# Mutations in a minibinder against a type I restriction-modification specificity protein

The target was a bacterial type I restriction modification DNA specificity domain-containing protein, or possibly one domain of it.

Target sequence: MVTYDGKYKIIRIKELKNGLVKFFEDTVSISDEPNEILSKILVNKGDVIFALTGDPVSKQNANSWVGRVSLYTHDIPAYLNQRTCKIIQCNNVVPQYVYYYFRQYENLYSLASKATGSASQANISTKILEDTEILLPSLSVQKKMVAILASLDNKIALNRRINDNLKSTAA

Starting binder sequence: SDDDNRLGAANDDGSKILDLKVMKLIPGVDEEALAEMDRTLDEMAAQLNSPDVTEEKLAELRRRVDEIFAQLPALAQ

A model of the two together, with the target as the first chain:
Amino acid sequence: MVTYDGKYKIIRIKELKNGLVKFFEDTVSISDEPNEILSKILVNKGDVIFALTGDPVSKQNANSWVGRVSLYTHDIPAYLNQRTCKIIQCNNVVPQYVYYYFRQYENLYSLASKATGSASQANISTKILEDTEILLPSLSVQKKMVAILASLDNKIALNRRINDNLKSTAA
Amino acid sequence: SDDDNRLGAANDDGSKILDLKVMKLIPGVDEEALAEMDRTLDEMAAQLNSPDVTEEKLAELRRRVDEIFAQLPALAQ
Repeated sequence: MVTYDGKYKIIRIKELKNGLVKFFEDTVSISDEPNEILSKILVNKGDVIFALTGDPVSKQNANSWVGRVSLYTHDIPAYLNQRTCKIIQCNNVVPQYVYYYFRQYENLYSLASKATGSASQANISTKILEDTEILLPSLSVQKKMVAILASLDNKIALNRRINDNLKSTAA
Repeated sequence: SDDDNRLGAANDDGSKILDLKVMKLIPGVDEEALAEMDRTLDEMAAQLNSPDVTEEKLAELRRRVDEIFAQLPALAQ
């Protein structure tokens, strides 16, 4: 049963914002615990999620494009809706490497350019995503790149929180 | 819409999954480049973990990783 006060959020396209999964007051939820069926759409911390619907590349805001990738960073799991998907089968691939790979503008643009649909709504099938070729360095290099990028992201986010707190006391 | 609120359906092979085709860097021909990339990444990690790392250094490290991403196609050939 879909509500606004359930234990588990449902990830929609609007929750995929600026490379992260963000929850809002109107984010819908369910309280159903994972079972055999729901476990197939369950999202855990560290999971990488793609938008199967979004703006076409003709819109000049890559943050709204179809094919954009988001990292799930919350401790409480969530469920995918029909317009989102995640990486679950990675042969010699670190999922967060794929996240950072598609955060690169040229790689996102190439993926989003495969979309079909109208000027107001573009779509990418899971088959298009599955057939997409990526450059995959060794597992060691993938892990090192992810470690550096994740640490950079954490340090930048921490610095912004500290600066915002200082600004609020000065106001 | 109401469709945005529907839970995702698993495909026939169990879930919404990416089985990405990949191009691995070619060993042997690019072995020196791979070793240099490994050393560069280790150096960058050490700089990043320095207790006095500056925001300017963080921005530099981000640009260097972006350059590594940009270099991968040449190393795969």

Every structure and outcome described here came from computation, and no affinity was measured.

Trial 1. Judged against the starting design, the first incumbent, K24H conferred essentially no change in predicted binding. Lys24, on the binder's second strand, had only grazed target Leu136, whereas the histidine rested against target Asn92. Binder Lys21 also gained a backbone hydrogen bond with target Glu130, and binder Met23 met target Glu133. These new contacts brought no net benefit, and the mutation was not kept.

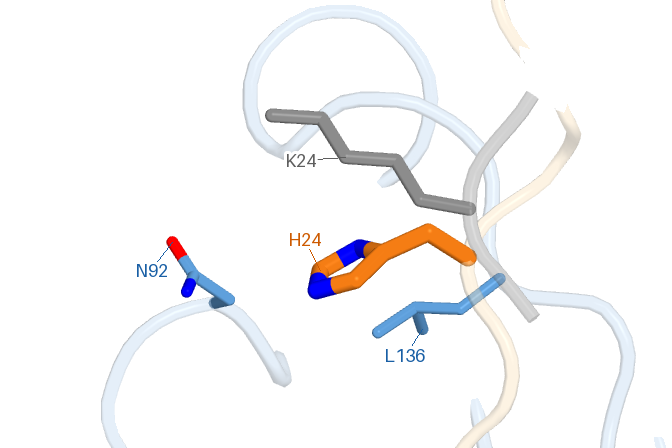
K24H near target Asn92 and Leu136, with the old side chain in gray, the new one in orange and target residues in blue. Only one of the repeated predictions is pictured each time, with dashes for its possible hydrogen bonds; the discussion ignores those that don't recur across predictions.

Trial 2. V22N, when placed in the incumbent, shifted predicted binding favorably and was carried forward. Val22, in a binder loop, had brushed target Ile134, while the asparagine found no lasting partner. Elsewhere, binder Leu20 reached target Cys90 and binder Asp38 hydrogen-bonded to target Ser140. The benefit may therefore have been indirect, since asparagine generally suits turns better than a beta-branched valine does.

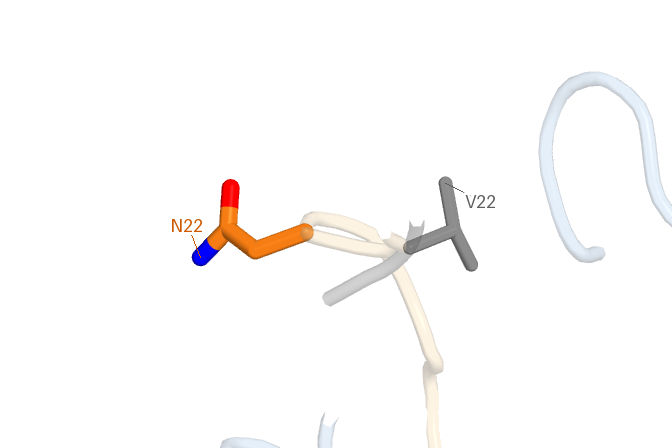
V22N, with the old binder laid onto the new pose and no target residue close enough to draw.

Trial 3. For A45W, the predicted change in binding was negligible, and the incumbent stayed. Ala45, on the binder's first helix, already touched Ile148 on a target helix. Tryptophan kept that contact and added target Ala147, but the larger nonpolar surface apparently offered little that a methyl group did not.

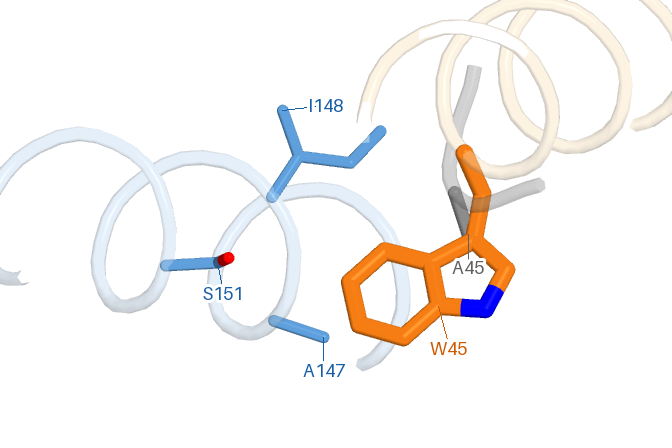
A45W beside target Ala147, Ile148 and Ser151.

Trial 4. On F69Y, the computed call was far worse, and it was discarded. Phe69, on the binder's second helix, had nestled among target Tyr97, Tyr100, Tyr101, Gln104, Met145 and Leu149. Tyrosine kept all but Leu149 and hydrogen-bonded to the backbone of target Tyr97. Burying a hydroxyl takes room and strips it of water, costs that the new bond probably failed to repay in this largely nonpolar pocket.

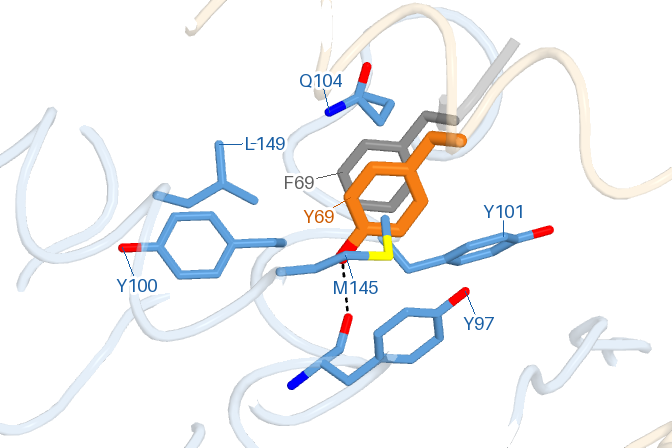
F69Y among target Tyr97, Tyr100, Tyr101, Gln104, Met145 and Leu149.

Trial 5. Following K16N/P27E, the complex was predicted to be more stable, and both mutations entered the incumbent. Lys16, in a binder loop, had lain against target Ile41 and Gln82 and hydrogen-bonded to the latter's backbone. The shorter asparagine bonded instead to the backbone of target Asn81 and Thr84. On the binder's second strand, Glu27 leaned on target Leu136, where proline had lacked a consistent partner. Either mutation, or both, could have supplied the gain.

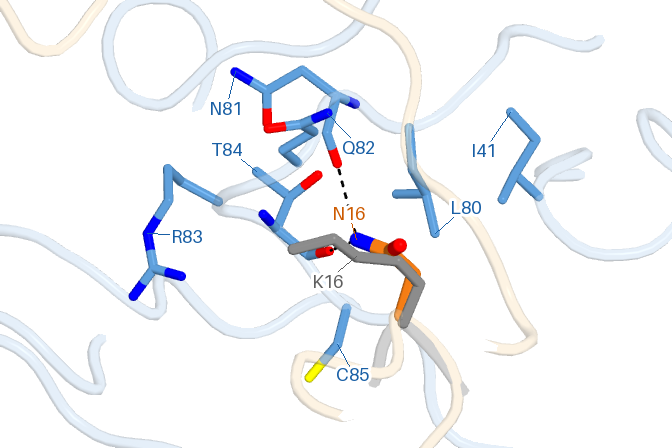
K16N with target Ile41 and the stretch from Leu80 to Cys85.

Trial 6. For the R6K/L72F variant, the interface was predicted to bind far worse, so neither mutation was kept. Lysine at binder loop position 6 reproduced arginine's contacts with target Gln82. On the second helix, Phe72 still touched target Pro137 but exchanged target Leu135 for Leu136, whose backbone hydrogen bond with binder Gly28 disappeared. The ring may have crowded this junction, although its effect was not separated from that of R6K.

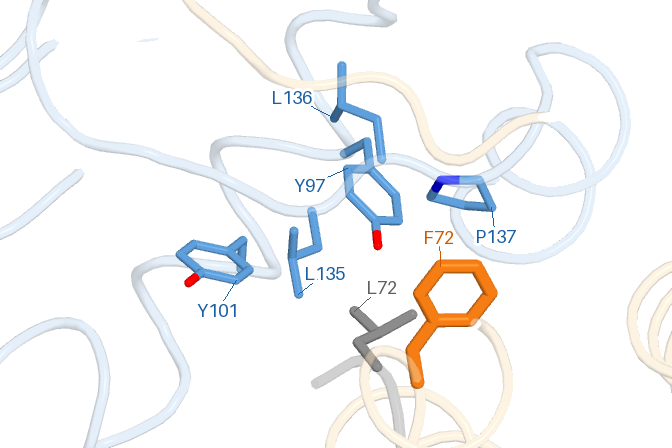
L72F near target Tyr97, Tyr101, Leu135, Leu136 and Pro137.

Trial 7. Judged against the incumbent, L72E conferred diminished binding in the prediction and was dropped. Binder Leu72 had covered target Leu135 and Pro137. Glutamate gave up Leu135 and formed a hydrogen bond with target Tyr97. A carboxylate is costly to remove from water, so the polar bond was probably a poor exchange for leucine's hydrophobic packing.

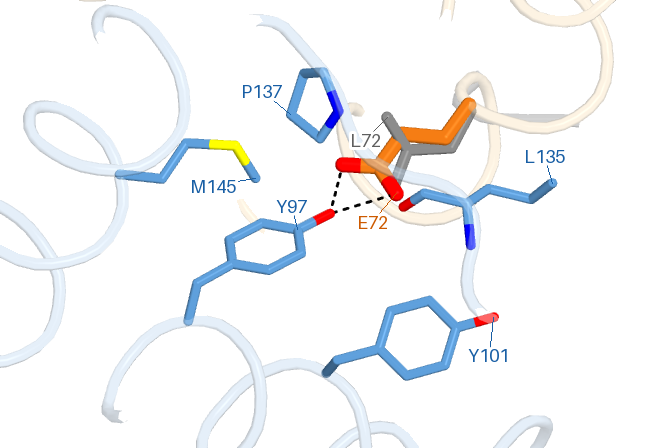
L72E with target Tyr97, Tyr101, Leu135, Pro137 and Met145.

Trial 8. L18F/V65K, when placed in the incumbent, shifted modelled binding unfavorably and was set aside. On the binder's first strand, Phe18 preserved leucine's backbone pairing with target Lys86 and Ile88, but its side chain left target Phe50 and reached Thr126 and Glu130. On the second helix, Lys65 touched target Leu149 as valine had, while bringing a charge toward a nonpolar patch. A poorly fitting ring and an ill-placed charge were both plausible causes.

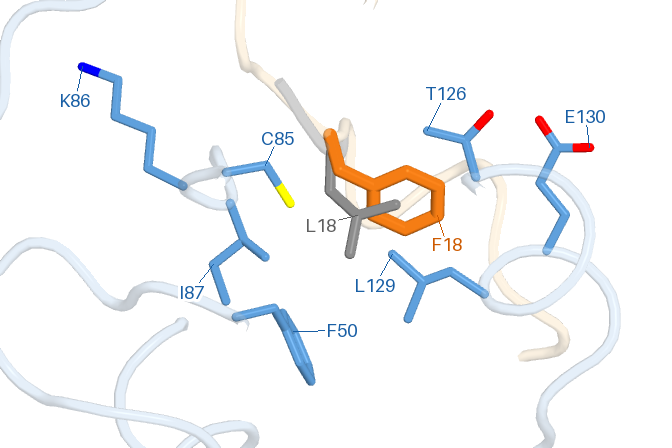
L18F among target Phe50, Ile87, Thr126, Leu129 and Glu130.

Trial 9. For M37F/F69N, the predicted change in binding was a large decrease, and the incumbent stood. Met37, on the binder's first helix, had rested on target Val141, a contact that phenylalanine lost. Binder Asn69 retained only target Gln104 and Met145, abandoning the pocket's tyrosines and Leu149. An underfilled pocket would agree with the sensitivity of position 69 in trial 4, though both mutations removed packing.

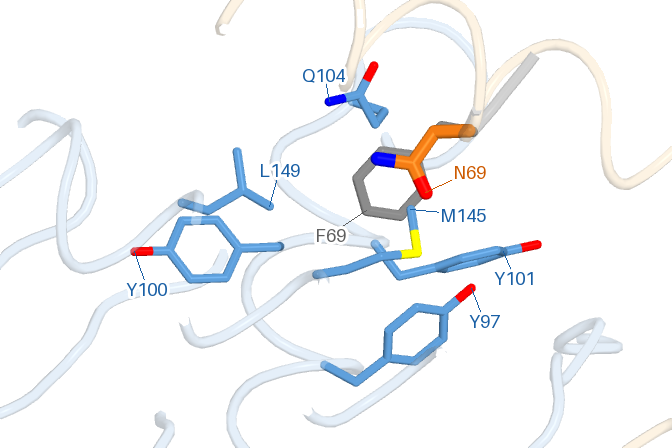
F69N among target Tyr97, Tyr100, Tyr101, Gln104, Met145 and Leu149.

Trial 10. On N5G, the computed call was no real difference, so asparagine stayed. In the binder's N-terminal loop, Asn5 had hydrogen-bonded to target Arg12 and touched target Val28. Glycine made only glancing contacts in that area. The lost bond was apparently worth little, as is common where water can substitute for a polar partner.

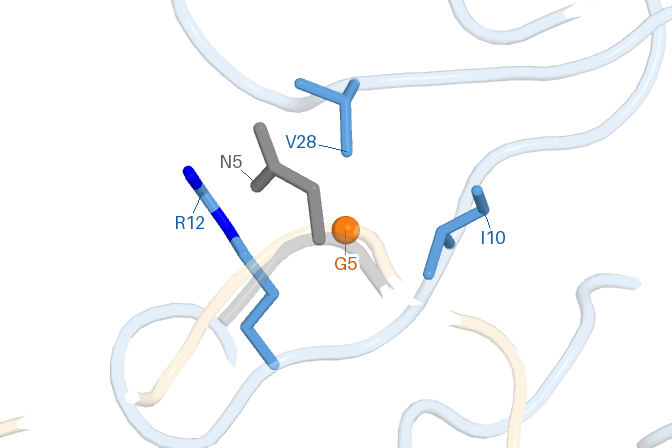
N5G near target Ile10, Arg12 and Val28.

Trial 11. Following N16Q/G28W, the modelled complex was less stable, and the pair was rejected. Binder Gln16, one methylene longer than asparagine, lay against target Gln82 and lost the hydrogen bonds to the backbone of target Asn81 and Thr84. In the loop after the binder's second strand, Trp28 added packing against target Leu136 and Pro137, but binder Leu72 lost touch with Pro137. An overlong amide or an intrusive indole could each have been responsible.

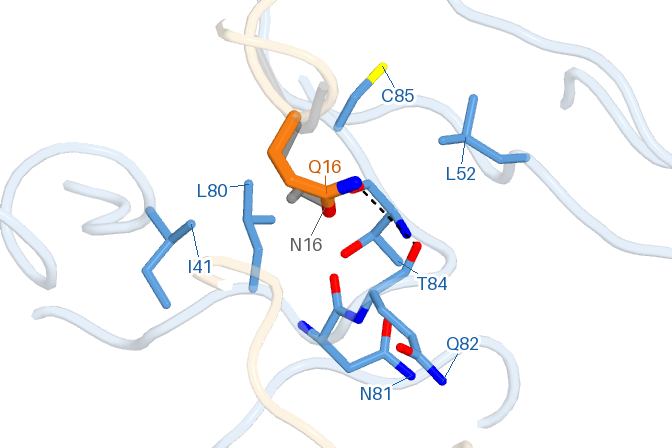
N16Q with target Ile41, Asn81, Gln82, Thr84 and their neighbors.

Trial 12. For the N16H/E27T variant, the interface was expected to bind worse, leaving the incumbent in place. Binder His16 kept the hydrogen bonds to target Asn81 and Thr84 and also touched Ile41 and Gln82, so its own contacts did not explain the decline. Binder Thr27 lost glutamate's contact with target Leu136. Backbone hydrogen bonds from binder Leu20 to target Ile88 and from binder Gly28 to target Leu136 also vanished, suggesting looser pairing along both strands.

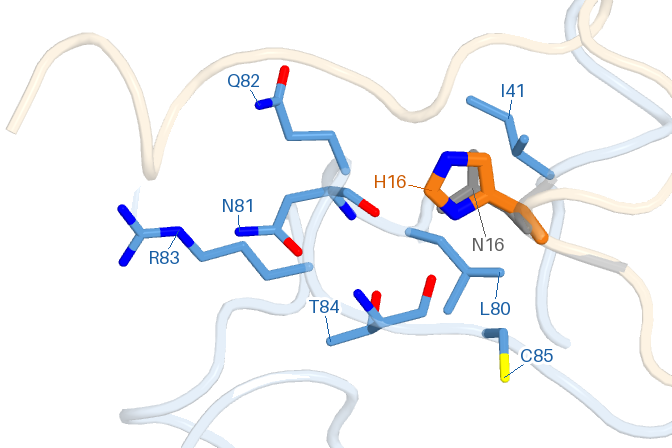
N16H with target Ile41 and the stretch from Leu80 to Cys85.

Trial 13. Judged against the incumbent, N5F/I26E conferred greatly diminished predicted binding and was not retained. Binder Phe5 traded the hydrogen bond with target Arg12 for contact with target Val2. On the second strand, Glu26 kept its backbone pairing and its contact with target Leu135, but no longer lay against target Glu133, and binder Gly28 lost its bond to target Leu136. Repulsion between the glutamates was a reasonable suspect, particularly as position 5 had tolerated glycine, but I26E was not tested alone.

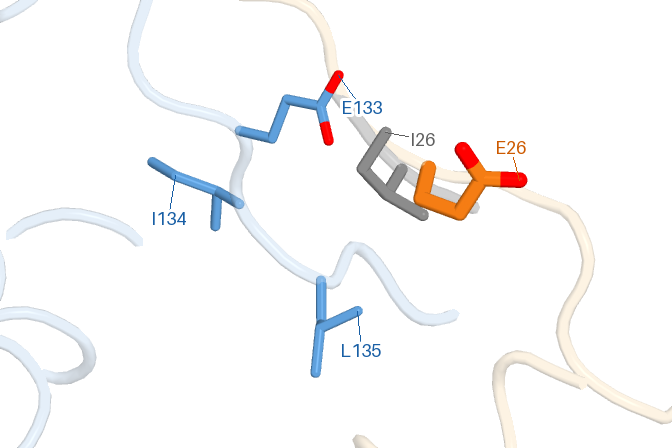
I26E beside target Glu133, Ile134 and Leu135.

Trial 14. D3W/A10Y, when placed in the incumbent, left predicted binding about where it was and was not adopted. In the binder's N-terminal loop, Asp3 had formed a salt bridge with target Arg12, whereas neither Trp3 nor Tyr10 settled on the target. Binder Ala9 picked up target Ile37 and Ile41 as binder Leu7 released target Tyr79. The salt bridge may have mattered little, or the loop's rearrangement may have offset its loss.

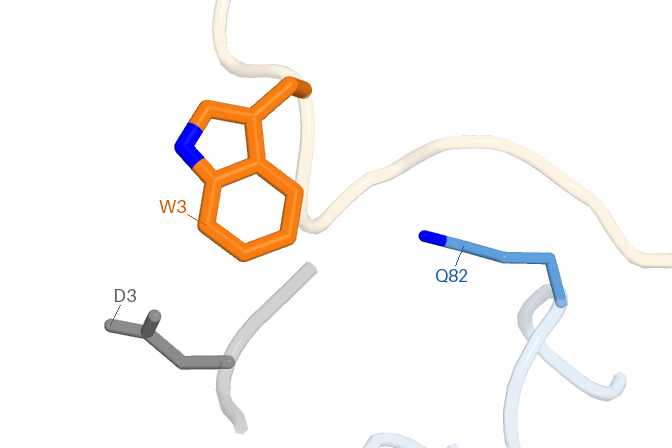
D3W with target Gln82, the old binder laid onto the new pose.

Trial 15. For L25W/L58V, the computed change in binding was a decrease, and both leucines remained. Trp25, on the binder's second strand, met target Val93, Ile134 and Leu136 just as leucine had. Nearby, however, binder Ile26, Gly28 and Leu72 lost contacts with target Leu135, Leu136 and Pro137, respectively. On the second helix, Val58 kept target Leu152 but fell short of Lys155. Too much bulk at one site, too little reach at the other, or both could have accounted for this.

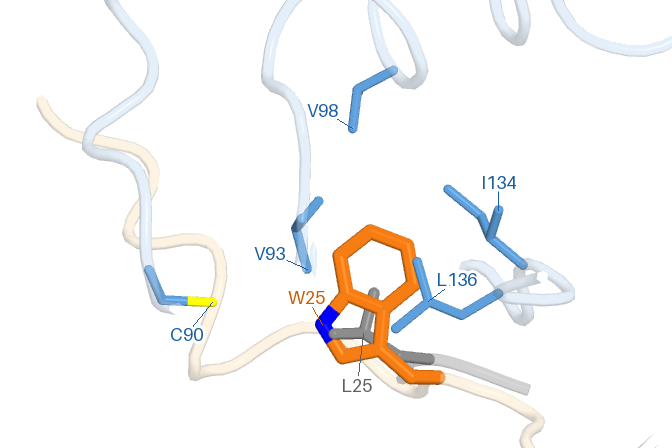
L25W among target Cys90, Val93, Val98, Ile134 and Leu136.

Trial 16. On N5F/G8S, the predicted call was about even, and the incumbent was unchanged. Binder Phe5 touched target Val2 in place of Arg12 and Val28. In the same loop, Ser8 replaced glycine's backbone bond to target Leu80 with hydrogen bonds to the backbone of target Asn81 and Gln82. The tolerance of N5F here pointed further toward I26E as the liability in trial 13, unless serine was compensating.

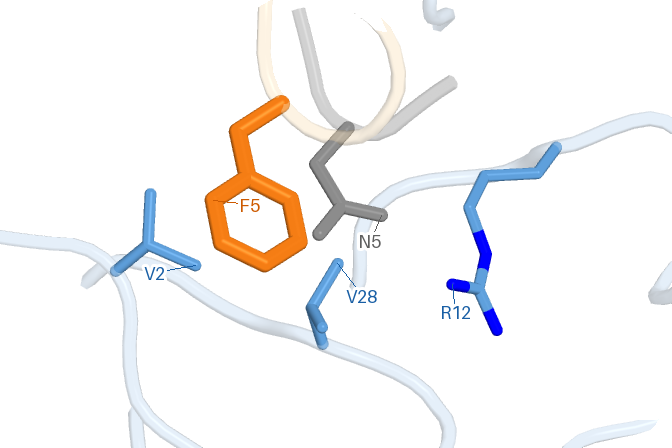
N5F near target Val2, Arg12 and Val28.

Trial 17. Following G28I/L58M, the complex was computed to be more stable, and this variant became the incumbent. Binder Ile28 preserved the backbone bond with target Leu136 and added packing against Leu136 and Pro137. Tryptophan had done likewise in trial 11, but this time binder Leu72 kept its hold on Pro137. Binder Met58 spanned target Leu152 and Lys155, as leucine had. Binder Leu34 also gained target Ser138 and binder Val65 gained target Met145, while binder Arg62 left target Leu149. Snugger nonpolar packing probably helped, though the credit belonged to the pair.

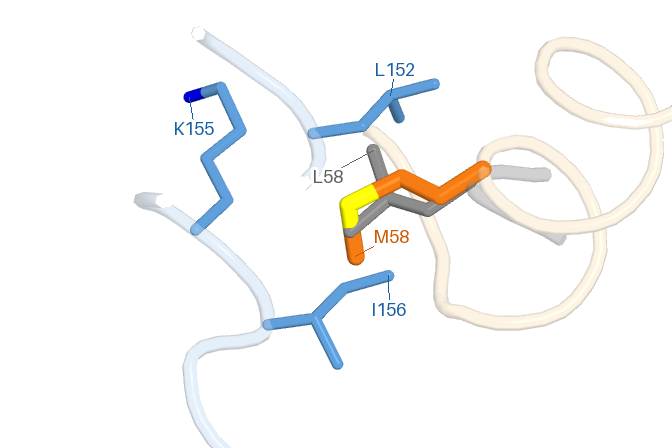
L58M beside target Leu152, Lys155 and Ile156.

The best design overall carried K16N/V22N/P27E/G28I/L58M and was predicted to bind far better than the start.

Final binder sequence: SDDDNRLGAANDDGSNILDLKNMKLIEIVDEEALAEMDRTLDEMAAQLNSPDVTEEKMAELRRRVDEIFAQLPALAQ

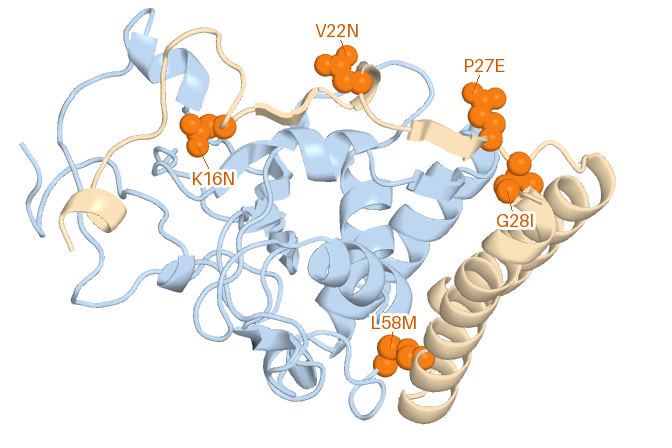
The final complex, with the target in pale blue, the binder in pale orange and side chains that differ from the start as orange spheres.

Taken together, the predictions favored a binder that combined backbone pairing with closely sized hydrophobic side chains. Binder positions 16, 18 and 20 paired with target Lys86 and Ile88, while positions 24, 26 and 28 paired with target Glu130, Ile134 and Leu136. Every variant that lost the bond between binder position 28 and target Leu136 fared worse. Along these segments, the preferred binder had aliphatic residues at 18, 25, 26 and 28 and compact, polar asparagines at 16 and 22, although only the last of these preferences was established by a single mutation.

On the binder's helices, the predictions favored phenylalanine at 69 for the target's tyrosine-lined pocket, leucine at 72 against target Leu135 and Pro137, and methionine or leucine at 58. Binder Met37, Leu41, Leu48 and Val65 covered the target's nonpolar helical face from Val141 to Leu152, flanked by salt bridges from binder Asp38 and Asp42 to target Lys144 and from binder Arg62 to target Asp153.

The clearest things to avoid were a hydroxyl on the ring at binder position 69 and a negative charge at 72. Paired mutations also cast doubt on charges at 26 and 65, shorter side chains at 58 and 69, and aromatic bulk at 18, 25, 37 and 72. The substitutions tried at binder positions 3, 5, 8, 10, 24 and 45 made little difference to predicted binding.